Mutations in a nanobody against D,D-heptose 1,7-bisphosphate phosphatase

The binder covers a helical surface of bacterial D,D-heptose 1,7-bisphosphate phosphatase, where nonpolar side chains lie alongside charged and polar ones. It is a nanobody of 116 residues. Every structure and binding outcome described here comes from computation rather than experiment.

Target sequence: MVIRRCVFLDRDGVINVKADEGEYIHNWDEFQWIPNTIDWIRLFNALDFLVIVVTNQRGVARGKMTQANVDAIHEQMVRELAKKDAIINDVFVCPHEIGTCHCRKPQPGMIHAARDKWNIDVERSLMIGDSESDRQLASNCEMRFIQVRDGRICGKTLQHVIARLGDDCADG

Starting nanobody: QLQLVESGGGLVQAGGSLRLSCTASGSYKAIGWFRQGPGKEREFVAYIFVPVDFPYYADSVKGRFTISRDNAKNTLYLQMNSLKSEDTAVYYCAASLGYRLTPDVWGKGTRVTVSS

Predicted structure:
């Protein structure tokens, strides 16, 4: 059994431009790429990380779109990324209303499901997100966190984080 | 056809510094350095992935070597500090045409000798 390292990515605000507060991305036509994230996915692939999307999609519980709508967006997203040599290994979605599940970030359910499916060493993995729920999720899972700011990932921060994942003094 | 031309090799005393250069005649997705010491197999030293210019290093050189690029000159550099006799090798510039560490194109190499 091969233990893998993973980069967990939020979708909204990391891969695609976030909808306005209280709004949702309902279909593929509304999905707009954040330009530099594709290049980072390619890097993670080259460094032999699994790349897995974990996303809250409360719009499903609120009746703003169907699970099928969300699935179609993600199928197209993965297909278009693959055409650009950027591979997403899996997508985990929480479609539930607040307070009704164990998978909505910052609760760890999606990370645990991914861990069990892919045999992931969570302590040697990282979360990339733009929100406090992503930061708290990483903290709850004792996982390193990279904040996306203004649609960008800081390369120097990423270098420091990745370097520490294999550190001989691994008590962090 | 992408061509890679190294320069900057030479003789240096242990503890010293040396800077290698590699000029590329075309495009690549990643570029870096490998080395082959006397009686040893060729080993990875450092790579940089474009366009994000993310550097990646072998453990043996972390903190001592710095890889960088000058995009305007299409030139790659390896700054080697705190050199050890174990760093004695032929240093090869190498480039990947895909997003991977395995090179597709190699330079001819430049010799670095670190004396005690």
């Amino acid at each position: 059994m091969v233990i893998r390292r993973c980069v967990f990515l939020d979708r909204d605000g990391v891969i695609n431009v976030k909808a306005d507060e209280g709004e949702y991305i309902h279909n593929w036509d509304e999905f707009q790429w954040i330009p530099n994230t594709i290049d980072w996915i390619r890097l993670f692939n080259a460094l032999d990380f699994l790349v897995i999307v974990v996303t809250n999609q409360r719009g499903v519980a609120r009746g703003k779109m169907t699970q099928a709508n969300v699935d179609a967006i993600h199928e197209q997203m993965v297909r278009e990324l693959a055409k650009k040599d950027a591979i997403i290994n899996d997508v985990f979605v929480c479609p539930h209303e607040i307070g009704t599940c164990h998978c909505r970030k910052p609760q760890p359910g999606m990370i645990h499901a991914a861990r069990d499916k892919w045999n992931i060493d969570v302590e040697r993995s990282l979360m990339i997100g733009d929100s406090e729920s992503d930061r708290q999720l990483a903290s709850n899972c004792e996982m390193r966190f990279i904040q996306v700011r203004d649609g960008r990932i800081c390369g120097k921060t990423l270098q420091h984080v990745i370097a520490r994942l294999g550190d001989d003094c691994a008590d962090g | 056809q992408l061509q890679l031309v190294e320069s900057g090799g030479g003789l240096v005393q242990a503890g010293g510094s040396l800077r290698l250069s590699c000029t590329a005649s075309g495009s690549y997705k990643a570029i870096g350095w490998f080395r082959q010491g006397p009686g040893k197999e060729r080993e990875f030293v450092a790579y940089i992935f474009v366009p994000v210019d993310f550097p990646y290093y072998a453990d043996s050189v972390k903190g001592r070597f710095t890889i960088s690029r000058d995009n305007a000159k299409n030139t790659l550099y390896l700054q080697m500090n705190s050199l050890k006799s174990e760093d004695t090798a032929v240093y090869y510039c190498a480039a990947s045409l895909g997003y991977r560490l395995t090179p597709d194109v190699w330079g001819k190499g430049t010799r670095v000798t670190v004396s005690s």

Residues are numbered sequentially along each chain, without an antibody scheme. At the start, binder Phe49, Phe54 and Tyr56 cover a nonpolar patch around target Leu43 and Leu47, while binder Pro51, Val52, Pro55 and Tyr99 meet the residues around it. Each step mutates the working design, meaning the best so far, and is compared with it.

Methionine in place of both Val52 and Phe54 probably impairs binding severely. In the starting design, the valine rests against target Asp39 and Trp40, and the phenylalanine lies among target Trp40, Leu43, Leu158, Gln159 and Ile162. The variant has no reliable bound arrangement. Flexible chains may substitute poorly for these more rigid shapes, although neither mutation is tested alone.

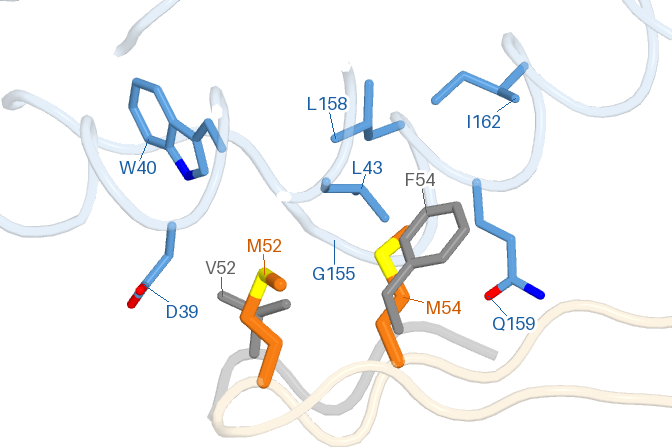
Methionines replace binder Val52 and Phe54 near target Asp39, Trp40 and Leu43, with old side chains gray, new ones orange and target residues blue. Each close-up shows one of several predicted models, with close polar atoms joined by dashes; the text goes by what most predictions agree on, which may be fewer bonds.

Tyrosine in place of Pro51, with serine in place of Tyr99, presumably makes the binder far inferior to the working design. Pro51 sits against target Asp39, while Tyr99 hydrogen-bonds to target Arg42 and lies against it and Asp85. The variant cannot be placed with confidence, perhaps because tyrosine crowds position 51 or serine is too short at 99.

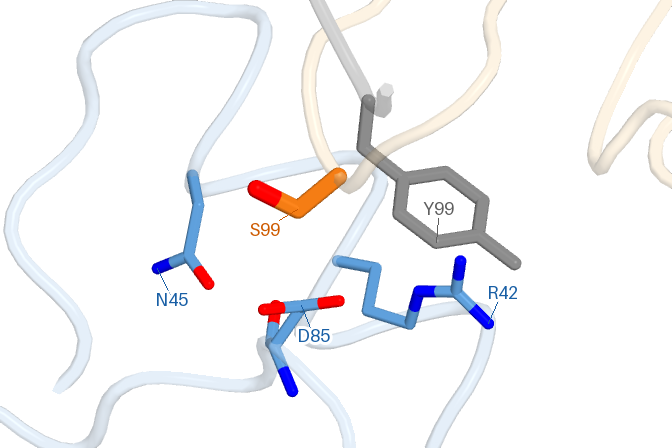
Serine replaces binder Tyr99 beside target Arg42, Asn45 and Asp85.

Alanine in place of Val52 seems to hurt predicted binding badly. The contacts with target Asp39 and Trp40 give way to an uncertain complex. Because this mutation comes alone, it suggests that the valine's branched side chain fills space that alanine cannot.

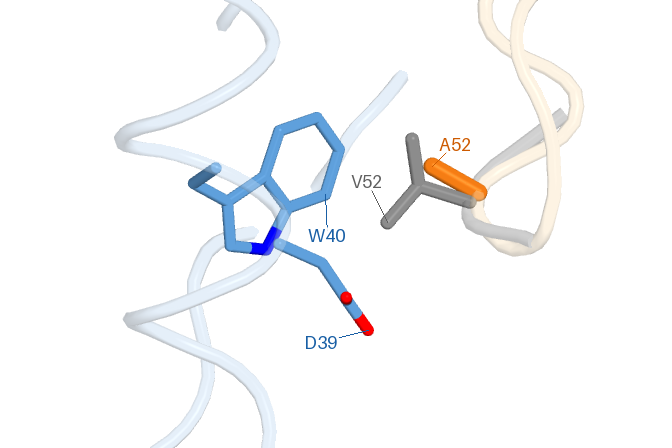
Alanine in place of binder Val52 is overlaid on the earlier pose, beside target Asp39 and Trp40.

The binder next receives isoleucine in place of Arg100, and a large predicted impairment follows. The arginine only grazes target Ala46, yet the variant has no dependable position on the target. That faint contact does not explain the loss.

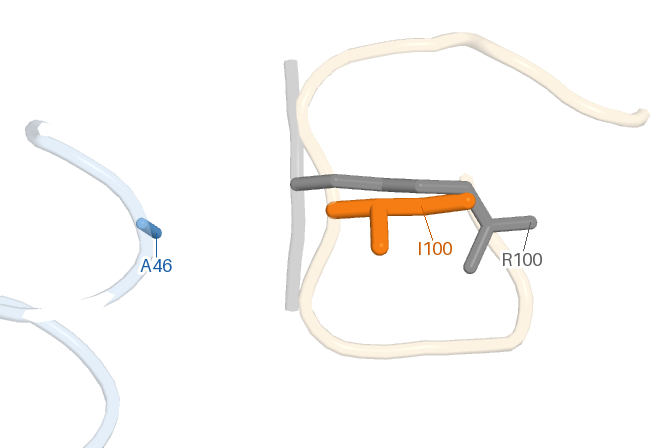
Isoleucine in place of binder Arg100 is overlaid on the earlier pose, near target Ala46.

With threonine in place of Val52 and arginine in place of Phe54, binding is likely much looser than in the working design. No convincing complex emerges. Threonine keeps the valine's shape but adds a hydroxyl beside target Trp40, and arginine would bring a charge among target Leu43, Leu158 and Ile162. Either could be costly to bury.

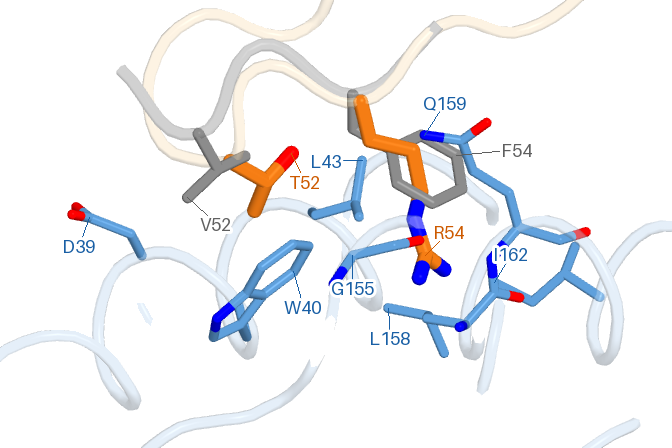
Threonine and arginine, replacing binder Val52 and Phe54, are overlaid on the earlier pose near target Trp40, Leu43 and Ile162.

If valine goes in place of Lys29 and threonine in place of Pro55, predicted binding goes up sharply. Position 29 has no consistent target contact before or after, and Thr55 only brushes target Gln159, where the proline rested. The binder shifts, however: its Phe49 trades target Ala46 for Arg42, its Val52 gains Leu43, and its Phe54 gains Leu47 while leaving Trp40 and Leu158. Removing proline may let the loop settle differently, but the contacts do not show which mutation matters. Both enter the working design.

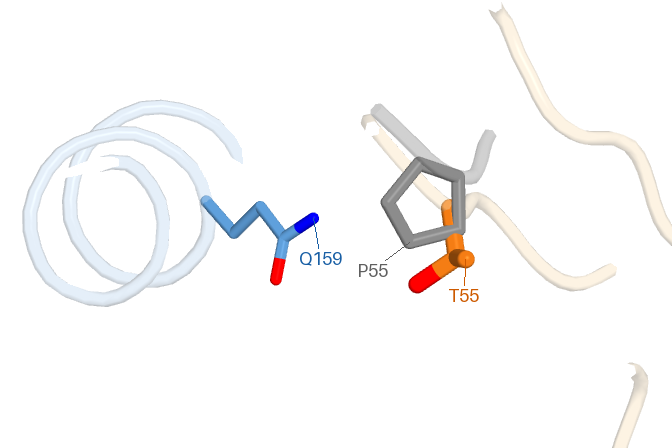
Threonine replaces binder Pro55 beside target Gln159.

Threonine in place of both Pro51 and Gly98 probably impairs binding. Thr51 keeps little of the proline's contact with target Asp39, and position 98 has no stable partner on the target either way. The binder moves, gaining nonpolar contacts with target Leu43, Leu47 and Leu158, but its Val52 leaves Leu43, its Phe49 leaves Arg42, and its Tyr99 loses the hydrogen bond to Arg42.

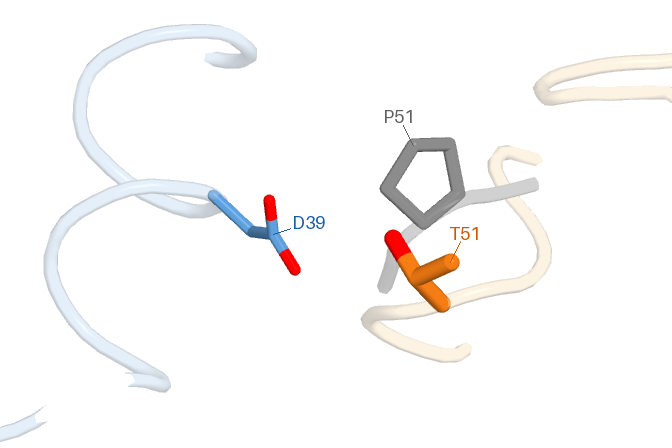
Threonine replaces binder Pro51 beside target Asp39.

Serine in place of Pro51, again with threonine in place of Gly98, presumably leaves the binder inferior to the working design. Ser51 forms a hydrogen bond to target Asp39, but a similar shift removes the same contacts elsewhere. Proline and glycine both influence backbone shape, so altered loops may explain the two results. The shared Thr98 could also account for both.

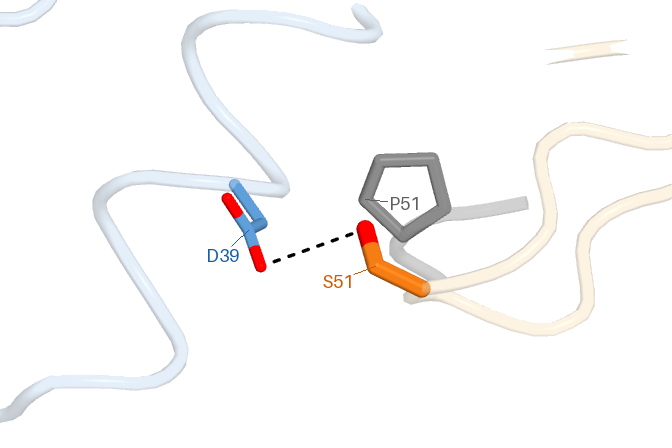
Serine replaces binder Pro51 beside target Asp39.

Tryptophan in place of Tyr99 seems to help predicted binding. The tyrosine's hydrogen bond to target Arg42 and its contact with Asp85 disappear, and the larger ring lies across Asp39, Arg42 and Leu43. As the binder resettles, its Phe49 returns from target Arg42 to Ala46, its Phe54 regains Leu158 and its Tyr56 meets Leu47, while its Pro51 leaves Asp39 and its Val52 leaves Leu43. Broader packing plausibly outweighs the lost hydrogen bond. Trp99 is carried forward.

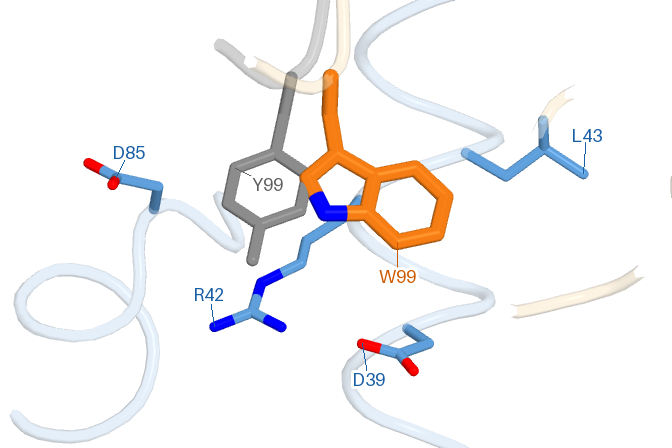
Tryptophan replaces binder Tyr99 among target Asp39, Arg42, Leu43 and Asp85.

The binder then takes leucine in place of Thr55 and tyrosine in place of Trp99, and the expected result is weaker binding. In the working design, Thr55 now hydrogen-bonds to target Gln159 through both backbone and side chain; leucine keeps only the backbone bond. Tyrosine recovers its old contacts with target Arg42 and Asp85, while binder Phe49 and Tyr56 lose Ala46 and Leu47, respectively. Undoing the previous step could explain the decline, so the effect of leucine is unclear.

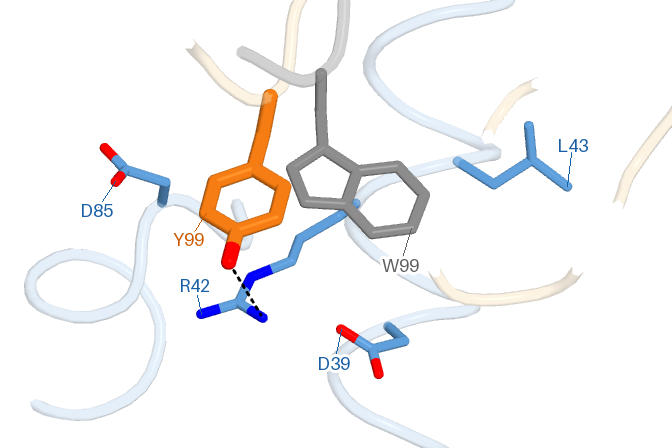
Tyrosine replaces binder Trp99 among target Asp39, Arg42, Leu43 and Asp85.

With leucine in place of Phe54, binding is likely far looser. Leucine still reaches target Leu43, Leu158 and Gln159, but loses the ring's contacts with Trp40, Leu47 and Ile162. This isolated mutation suggests that nonpolar character is insufficient here, and that the site favors the breadth of an aromatic ring.

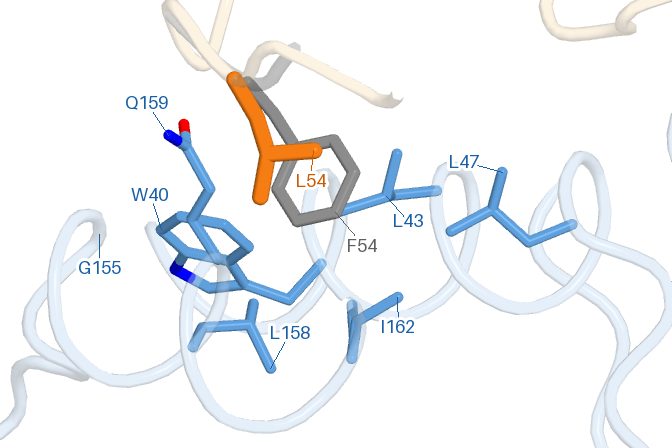
Leucine replaces binder Phe54 among target Trp40, Leu43, Leu47, Leu158, Gln159 and Ile162.

If histidine goes in place of Val52 and tryptophan in place of Tyr56, predicted binding falls steeply. Histidine still meets target Asp39 and Trp40, and tryptophan keeps Leu47 while adding Ile162. The contacts therefore do not account for the fall, although either larger side chain might fit awkwardly.

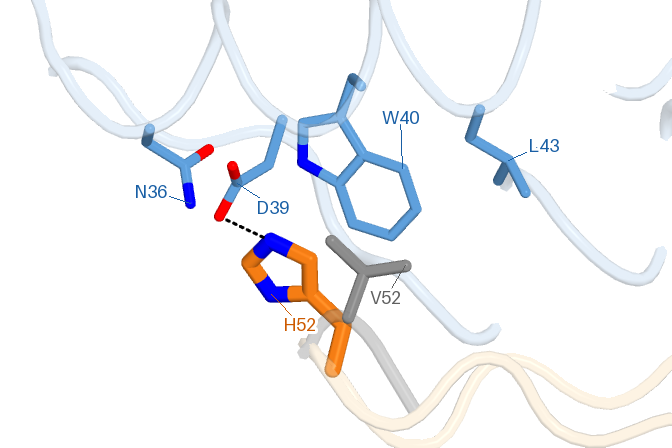
Histidine replaces binder Val52 near target Asn36, Asp39, Trp40 and Leu43.

Methionine in place of Phe49, with leucine in place of Thr55, probably weakens binding greatly. The mutations remove a ring from target Leu43, Ala46 and Leu47 and a hydroxyl from beside Gln159, and the binder's placement becomes uncertain. Leu55 allowed a defined complex earlier, which points toward the lost ring without isolating it.

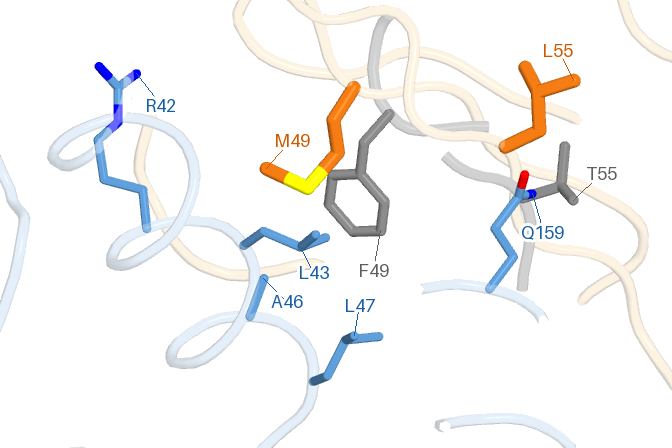
Methionine and leucine replace binder Phe49 and Thr55 near target Leu43, Ala46, Leu47 and Gln159.

Serine in place of Thr55, with lysine in place of Arg100, presumably makes the binder superior to the working design. Serine retains the backbone hydrogen bond to target Gln159 but not the side-chain one, and lysine skims target Ala46 much as arginine did. Both mutations are conservative, and their contacts offer no clear reason for the gain. Both are kept.

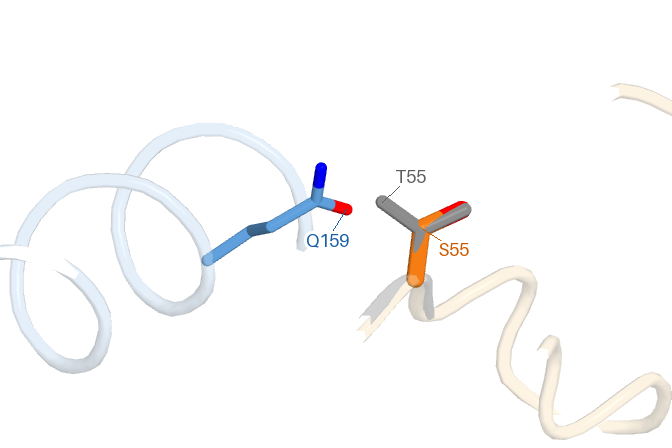
Serine replaces binder Thr55 beside target Gln159.

Alanine goes in place of both Phe49 and Phe54, and a large loss of predicted binding follows. In the working design, Phe49 covers target Leu43 and Ala46, and Phe54 spans Leu43, Leu47, Leu158, Gln159 and Ile162. The variant yields no trustworthy complex, presumably because methyl groups leave too much of this surface uncovered.

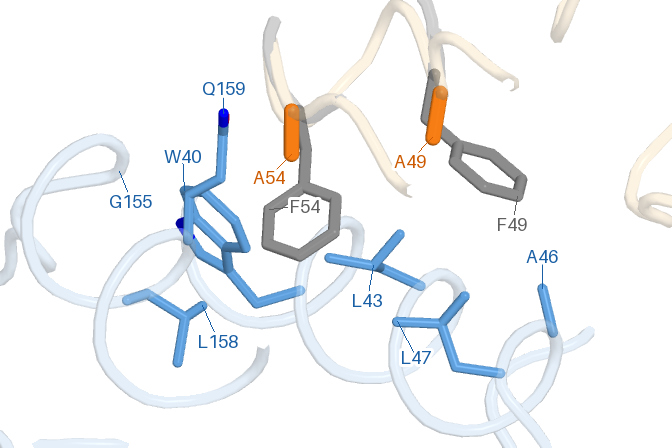
Alanines in place of binder Phe49 and Phe54 are overlaid on the earlier pose, near target Leu43, Ala46, Leu47 and Leu158.

With leucine in place of Val52 and glutamine in place of Leu101, binding is likely looser. Leu52 keeps target Asp39 and Trp40 and adds Leu43. Gln101 presses against target Ala46 and Leu47, which Leu101 only brushed, and hydrogen-bonds to the Ala46 backbone. These added contacts leave the decline unexplained, though crowding or partial burial of the polar amide could contribute.

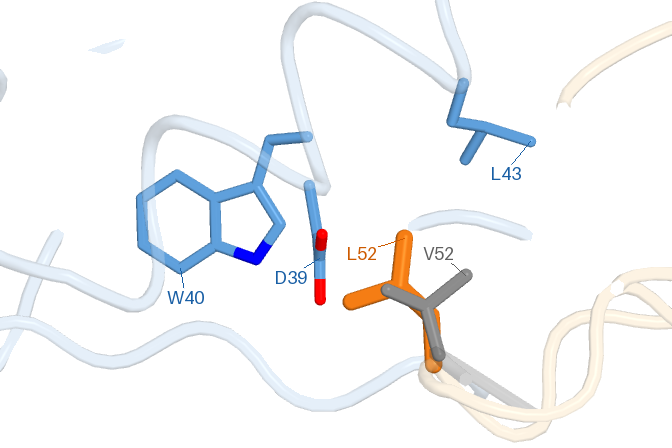
Leucine replaces binder Val52 near target Asp39, Trp40 and Leu43.

The best design overall carries valine in place of Lys29, serine in place of Pro55, tryptophan in place of Tyr99 and lysine in place of Arg100. It is predicted to bind far better than the start, and its modelled interface is confident.

Final nanobody: QLQLVESGGGLVQAGGSLRLSCTASGSYVAIGWFRQGPGKEREFVAYIFVPVDFSYYADSVKGRFTISRDNAKNTLYLQMNSLKSEDTAVYYCAASLGWKLTPDVWGKGTRVTVSS

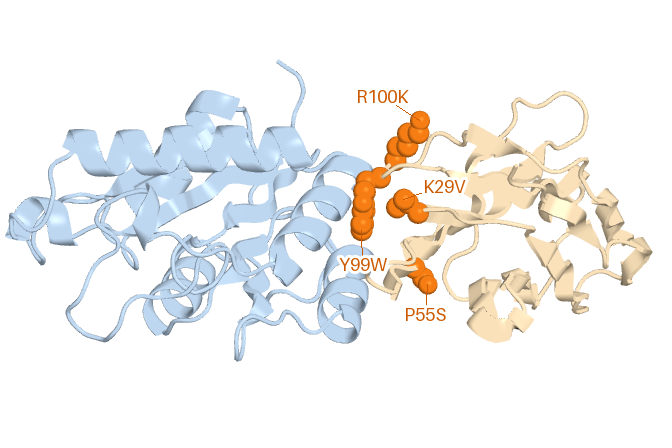
The final complex shows the target in pale blue and the binder in pale orange, with side chains that differ from the start as orange spheres.

Against this target, the predictions favor aromatic side chains over the nonpolar helical patch. Binder Phe54 bridges target Leu43 and Leu47 on one side and Leu158 and Ile162 on the other, supported by binder Phe49 and Tyr56. Tryptophan does better than tyrosine at binder position 99, across target Asp39, Arg42 and Leu43. Position 52 favors compact, branched valine against target Asp39 and Trp40: every variant replacing it fares worse, although only alanine is tested alone.

The polar contacts include hydrogen bonds from the backbone of binder Ser55 to target Gln159, and from binder Lys62 to the backbone of target Ala163. The favored designs have a small polar residue at 55, valine at 29 and a positive charge at 100, and they keep Pro51, Gly98 and Leu101, though most of that evidence comes from paired mutations. The predictions argue against shrinking the central rings, resizing Val52 or placing isoleucine at 100, and they show that an added contact or hydrogen bond need not mean a better design.